Side-chain edits in an antibody against a RelE/ParE family toxin

The target is a bacterial toxin of the RelE/ParE family, part of a type II toxin-antitoxin system. The site on it is made mostly of strands and loops, offering a mix of nonpolar side chains, exposed backbone and charged groups.

Target sequence: MKKIRAVFYKTTGGIEPVREFLKEHSAPDKRIVGADIATVEFGWPIGMPTCKPLGEGLWEVRSNISDGRIVRIIFCIINGQMILLHGFIKKDRKTPKVDLDLAKHRKKELQ

Starting antibody Fv: VH: EVTLKESGPALVKPTQTLTLTCTFSGFSLSNEDIYVGWIRQPPGKALEWLANIFWNDSKIYNPSLKNRLTISKDTSKNQVVLTMTNMDPVDTATYYCARIDQSVPDVWGQGTMVTVSS VL: DIQMTQSPSSLSASVGDRVTITCLASEDIDDYVAWYQQKPGKAPKLLIYAADNLQSGVPSRFSGSGSGTDYTLTISSLQPEDFATYYCQQYYTLPLTFGGGTKVEIK

In silico complex, binder last:
């Protein structure tokens, strides 16, 4: 049984940004991302390298997809739900401030 | 204000089982990334992590001590309990409970000194 | 297990001095390092997390830096209340492990 359940964050206008972000990728790449999300759902709490703590209740799951790219999805956990807040591709070791601030804003809206 | 306080015996004889209780306030184990864990510090020595317990009752133990440790919680009482079997003089230490925020112990209790001797 | 080696084990400094403490991890820990201050008879207090993030309520004279295996805690202008023992701790993988400590004494 899943330890936590992934859900997409939804804007007030009904858009699910992580869902839209994932649509930009091929079916094989989406399967990789989906499998890594499922690993978190079934294994939570799970640590590095699968989940990176970002502070302030934010976590990052990373997926190695085609062409050496890394999909990074920032999430939080509220009421047993893994809420997928923001998705992006970057090579930097640290999560960029702009991406982190966006995820923080979205998490605050849920609280 | 987040606080944690350890309670239990100050003196334990070798081979006995130690039971420590952590009572906390200012946060809840009902959800979130907030956990409670135990860390000990022998006199004049480095800190050693013992165990964590999570909101969903998942438990993680230091592998070197796994066979001797049991951690449990009572969410309604804001308590976490650590049991350590077969105590030995080398286990003499100050035992701390701590709130753990995303794998980082960010608020610590005052600690309780446990001496193991005949 | 990831071993954390602190240096120096102790140092003496004057009020106003810049103090630097280093911590070497036995493998790359990707900035998952925390720094703690512990005064005699007291519990550790978190200063820095994620290598360079200052914990709320900690004076700005404390800072962290480093990457990979090499991490540094800096006190830019040492104050009388800063004499204590300082510990690094990795949280990249379990078990959580701590450095051996650096005792800072004021001349």
């Amino acid at each position: 049984m899943k330890k936590i359940r992934a859900v997409f964050y939804k804007t007030t206008g009904g858009i699910e940004p992580v869902r839209e972000f994932l649509k930009e990728h091929s079916a094989p790449d989406k399967r990789i991302v989906g499998a890594d999300i499922a690993t978190v759902e079934f294994g939570w709490p799970i640590g590095m390298p699968t989940c990176k703590p970002l502070g302030e209740g934010l976590w990052e799951v990373r997926s190695n997809i085609s062409d050496g790219r890394i999909v990074r999805i920032i999430f939080c956990i509220i009421n047993g739900q893994m809420i997928l807040l923001h998705g992006f591709i970057k090579k930097d070791r640290k999560t960029p401030k702009v991406d982190l601030d966006l995820a923080k804003h979205r998490k605050k809206e849920l609280q | 204000e987040v606080t944690l306080k350890e309670s239990g015996p100050a003196l334990v004889k070798p081979t006995q089982t130690l039971t420590l209780t952590c009572t906390f306030s200012g946060f809840s184990l009902s959800n979130e990334d907030i956990y409670v864990g135990w860390i000990r510090q022998p006199p004049g020595k480095a800190l050693e992590w013992l165990a964590n317990i999570f909101w969903n009752d998942s438990k993680i133990y230091n592998p070197s001590l796994k066979n001797r440790l049991t951690i449990s919680k009572d969410t309604s009482k804001n308590q976490v309990v650590l049991t350590m079997t077969n105590m030995d003089p080398v286990d003499t230490a100050t035992y701390y409970c701590a709130r753990i925020d995303q794998s980082v112990p960010d608020v610590w209790g005052q600690g309780t000194m446990v001496t193991v001797s005949s | 297990d990831i071993q954390m080696t602190q240096s120096p084990s102790s140092l003496s400094a004057s009020v106003g001095d810049r103090v630097t403490i280093t911590c070497l991890a036995s493998e790359d820990i990707d900035d998952y390092v925390a720094w703690y201050q512990q005064k005699p008879g007291k519990a550790p207090k978190l200063l820095i997390y994620a290598a360079d993030n200052l914990q709320s309520g900690v004076p700005s004279r404390f800072s962290g830096s480093g990457s990979g295996t090499d991490y540094t805690l800096t006190i830019s202008s040492l104050q009388p209340e800063d004499f204590a023992t300082y510990y690094c701790q990795q949280y990249y993988t379990l078990p959580l492990t701590f450095g051996g400590g650096t005792k800072v004494e004021i001349k």

Antibody residues are marked VH or VL and numbered sequentially along each chain, rather than by an antibody convention. Each design makes one edit to the current lead, the best design so far, which at first is the starting Fv. All structures and binding effects here are predicted by computation, not measured at the bench.

The first design changes Y to T at position 91 of VL, in CDR-L3. Modelling this edit suggests poorer binding to the target. The tyrosine rests against target P53, a common pairing of an aromatic ring with proline. The variant has no reliable modelled pose, but threonine is probably too short to keep that contact.

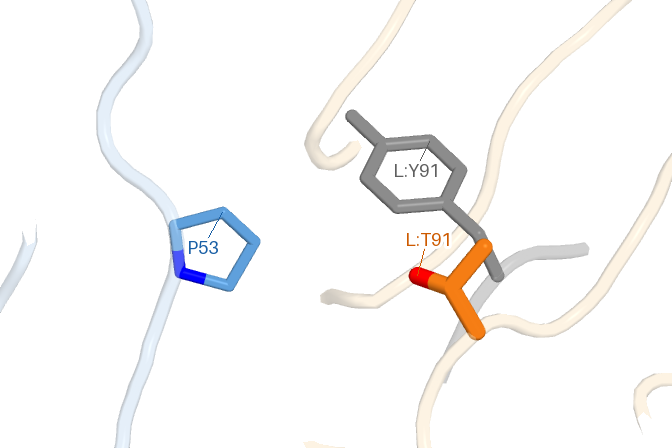
Y to T at VL position 91 beside target P53, with the old side chain gray, the new one orange and the target residue blue. These views use one predicted model apiece and draw its polar contacts as dashes; the text follows the consensus of the predictions, so the two can differ.

Next is E to L at position 32 of VH, in CDR-H1. One would expect this variant to bind more weakly than the current lead. The glutamate only grazes target I77, and the leucine cannot be placed with confidence, so these contacts do not explain the loss.

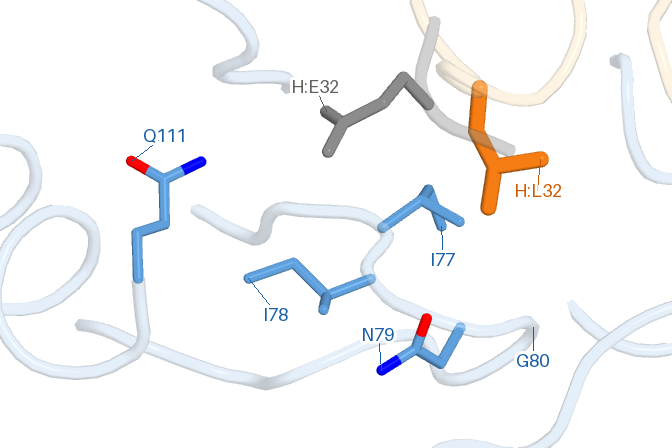
E to L at VH position 32, with target I77, I78, N79 and G80.

In the same loop, D to G at position 33 of VH is a predicted loss for binding. The aspartate lies against target G57 and hydrogen-bonds to target W59. The variant's pose is uncertain, but glycine has no side chain to supply that bond and may also loosen the loop.

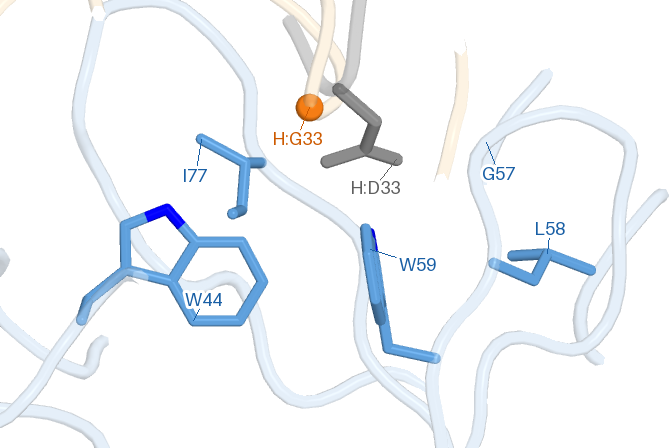
D to G at VH position 33, with target G57, L58 and W59.

With D to E at position 30 of VL, in CDR-L1, the computed affinity comes out ahead of the current lead's. The aspartate packs against target R93 and forms a salt bridge with it. Glutamate keeps those interactions and adds salt bridges to target K52 and R62. Its extra methylene apparently carries the same negative charge farther into this positive cluster. This design becomes the current lead.

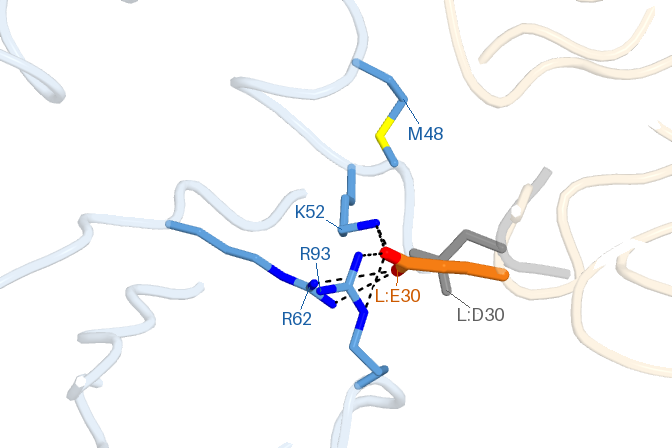
D to E at VL position 30, with target M48, K52, R62 and R93.

Modelling W to T at position 55 of VH, in CDR-H2, suggests far poorer binding. In the current lead, the tryptophan sits against a hydrophobic patch formed by target I4, W44 and I77. No dependable pose emerges for the variant, though a small, polar threonine would presumably leave much of that patch uncovered.

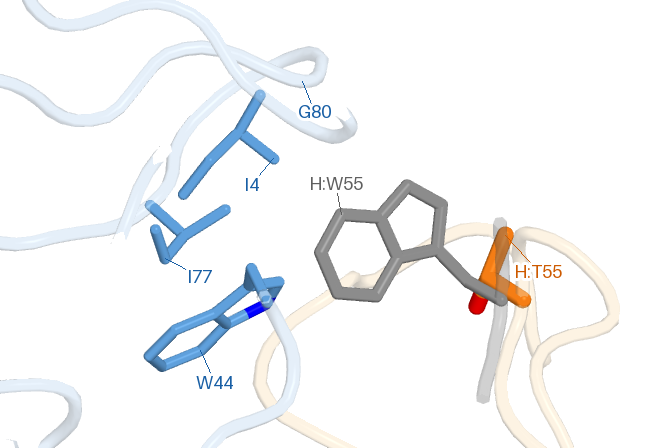
W to T at VH position 55, with target I4, W44, I77 and G80.

The next design changes E to W at position 30 of VL. One would expect it to bind far more weakly than the current lead. Where the tryptophan would settle is unclear, but a neutral ring cannot replace the salt bridges to target K52, R62 and R93. Glutamate's advantage therefore seems to come from charge and reach together, rather than size alone, and it stays.

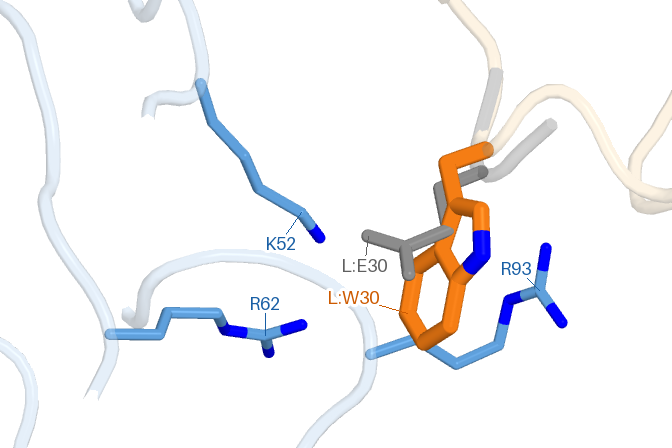
E to W at VL position 30, with target K52, R62 and R93.

In CDR-H3, S to W at position 103 of VH is a predicted gain for binding. The serine only brushes target P53 and W59, whereas the tryptophan packs against W59. Elsewhere, VH I60 loses contact with target P45, and VH Q102 loses hydrogen bonds to the backbone of target E56 and G57. The new aromatic packing appears to outweigh these costs, and this design becomes the current lead.

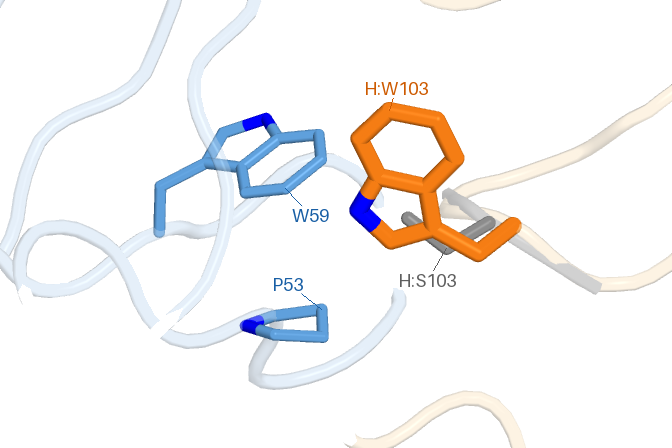
S to W at VH position 103, with target P53 and W59.

For D to Y at position 101 of VH, also in CDR-H3, the computed affinity comes out behind. The aspartate has no lasting contact with the target. The tyrosine packs against target E56 and hydrogen-bonds to the backbone of E56 and G57, while VH W103 gains contact with target P53. These additions do not account for the result, a reminder that a busier interface need not be a better one. The current lead keeps its aspartate.

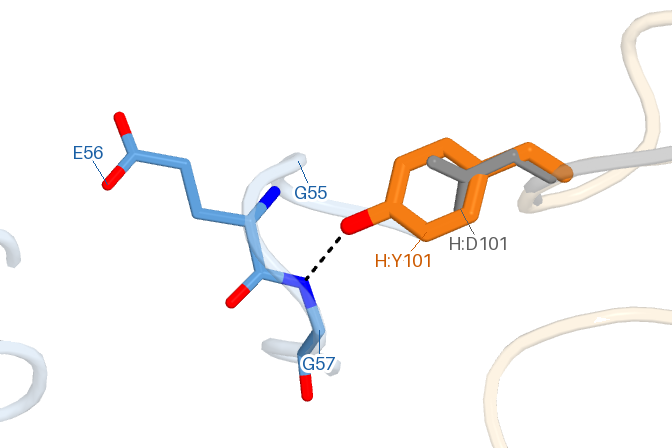
D to Y at VH position 101, with target G55, E56 and G57.

Modelling Y to M at position 32 of VL, in CDR-L1, suggests better binding. The tyrosine lies against target K52 and P53 and hydrogen-bonds to the P53 backbone. Methionine gives up that bond but extends the packing to target M48. Meanwhile, VH Q102 regains its bonds to the backbone of target E56 and G57, and VL D31 stops packing against target K94. A flexible, nonpolar side chain may fit this surface more easily than a rigid ring. This design becomes the current lead.

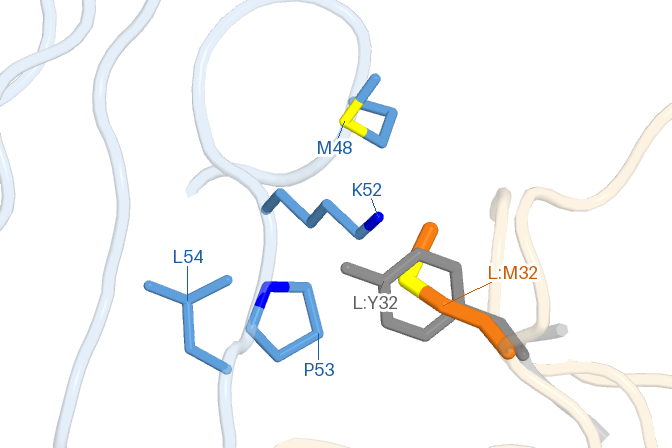
Y to M at VL position 32, with target M48, K52, P53 and L54.

With F to W at position 54 of VH, in CDR-H2, one would expect binding about as tight as the current lead's. Either ring rests on target P45, and the larger one finds no new partner. Phenylalanine seems to cover the proline well enough already, and it is retained.

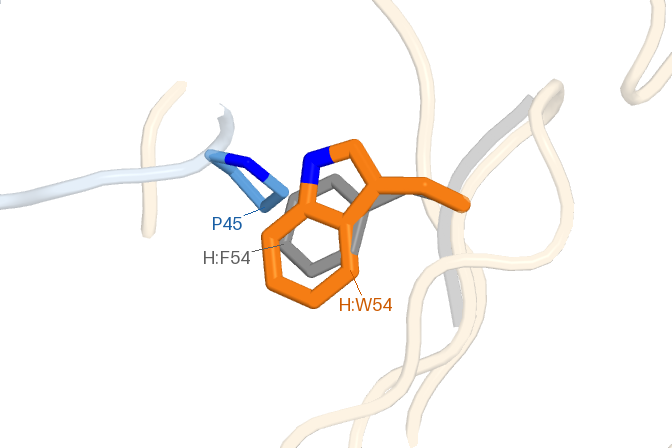
F to W at VH position 54, with target P45.

Back in CDR-H1, E to D at position 32 of VH is predicted to be roughly binding-neutral. In the current lead, the glutamate now packs against target I77 and I78 and hydrogen-bonds to the backbone of target N79 and G80. Aspartate keeps the packing and bonds to the backbone of I78 and N79 instead. Either acid can apparently find partners here, which leucine's side chain could not, although leucine was tried in an earlier design. Glutamate stays.

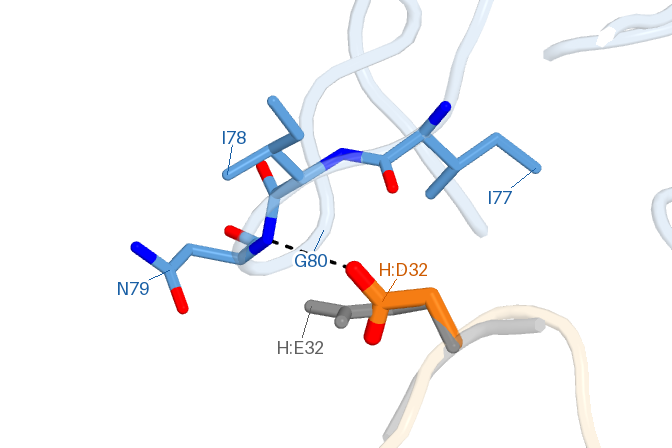
E to D at VH position 32, with target I77, I78, N79 and G80.

With Q to T at position 102 of VH, in CDR-H3, the computed affinity comes out far behind. The glutamine packs against target P53, G55 and W59 and hydrogen-bonds along the target backbone from G55 to L58. Threonine preserves the packing but bonds only to G55. VH E32 gains contact with target N79, and VH D33 with target G57 and K107, while VL E30 loses its salt bridge to target R93 and VL M32 leaves target M48. The likeliest cause is that threonine lacks the reach and the amide needed to engage this stretch of backbone.

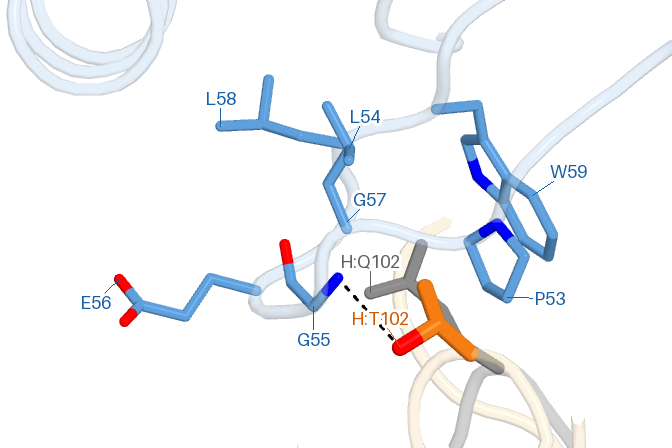
Q to T at VH position 102, with target residues P53 through W59.

Modelling Q to Y at position 102 of VH suggests far poorer binding as well. The variant yields no trustworthy pose. Tyrosine has ample length, but its ring and hydroxyl probably cannot reproduce the bonds to target G55 through L58 made by glutamine, whose compact amide has separate donor and acceptor groups. The current lead is unchanged.

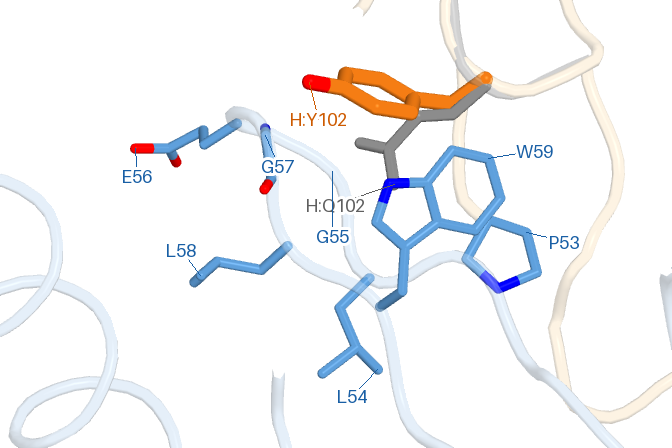
Q to Y at VH position 102, with target residues P53 through W59.

Another design changes M to V at position 32 of VL. One would expect it to bind about as tightly as the current lead. Valine still touches target K52 and P53 but falls short of M48. VL E30 gains a backbone hydrogen bond with target K52, and VH Q102 loses its packing against target P53. Reaching M48 thus seems dispensable here, and methionine's edge over tyrosine may owe more to shedding the ring. Methionine stays.

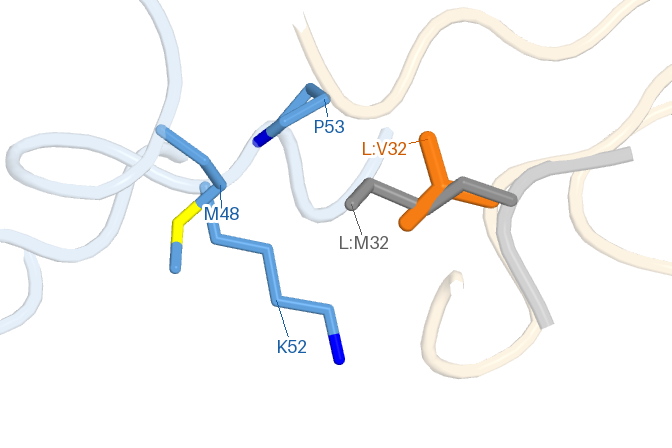
M to V at VL position 32, with target M48, K52 and P53.

In CDR-L3, Y to I at position 92 of VL is a predicted loss for binding. Both side chains contact target M48, but with isoleucine present, VL M32 no longer does. The flat ring may help organize the packing around M48 in a way the branched side chain cannot. Tyrosine is kept.

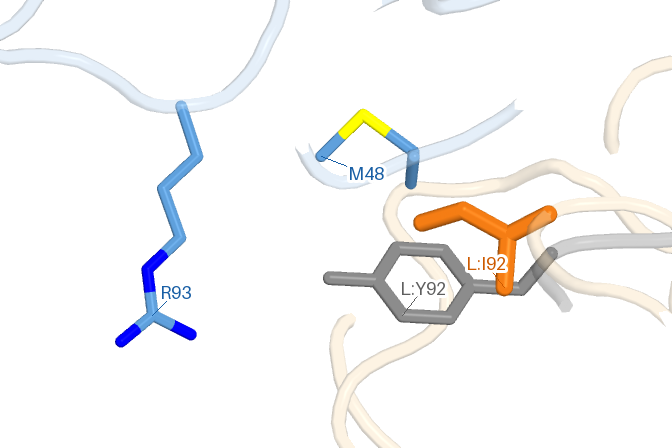
Y to I at VL position 92, with target M48 and R93.

The best design overall combines D to E at position 30 of VL, S to W at position 103 of VH, and Y to M at position 32 of VL. It is predicted to bind far better than the starting Fv, and its interface is modelled with confidence.

Final sequence: VH: EVTLKESGPALVKPTQTLTLTCTFSGFSLSNEDIYVGWIRQPPGKALEWLANIFWNDSKIYNPSLKNRLTISKDTSKNQVVLTMTNMDPVDTATYYCARIDQWVPDVWGQGTMVTVSS VL: DIQMTQSPSSLSASVGDRVTITCLASEDIEDMVAWYQQKPGKAPKLLIYAADNLQSGVPSRFSGSGSGTDYTLTISSLQPEDFATYYCQQYYTLPLTFGGGTKVEIK

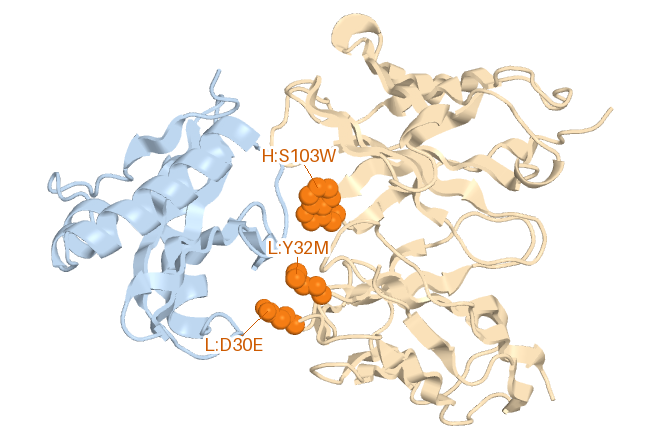
The final complex, with the target pale blue, the antibody pale orange and the side chains that differ from the start as orange spheres.

On VH, the predictions favor glutamine at position 102 to hydrogen-bond along target G55 to L58, tryptophan at 55 to cover the patch around target I4 and I77, and tryptophan at 103 against target W59 and P45. Either phenylalanine or tryptophan serves at VH 54, and either acid at VH 32. On VL, they favor glutamate at position 30 to reach target K52, R62 and R93, flanked by the unedited VL D28 and D31, which pair with target R93 and K94. They also favor a nonpolar, nonaromatic side chain such as methionine or valine at VL 32, and tyrosines at VL 91 and 92 against target P53 and M48.

The largest predicted losses warn against replacing VH Q102, shrinking VH W55 or putting a bulky neutral ring at VL 30. Leucine at VH 32, glycine at VH 33 and tyrosine at VH 101 are also best avoided.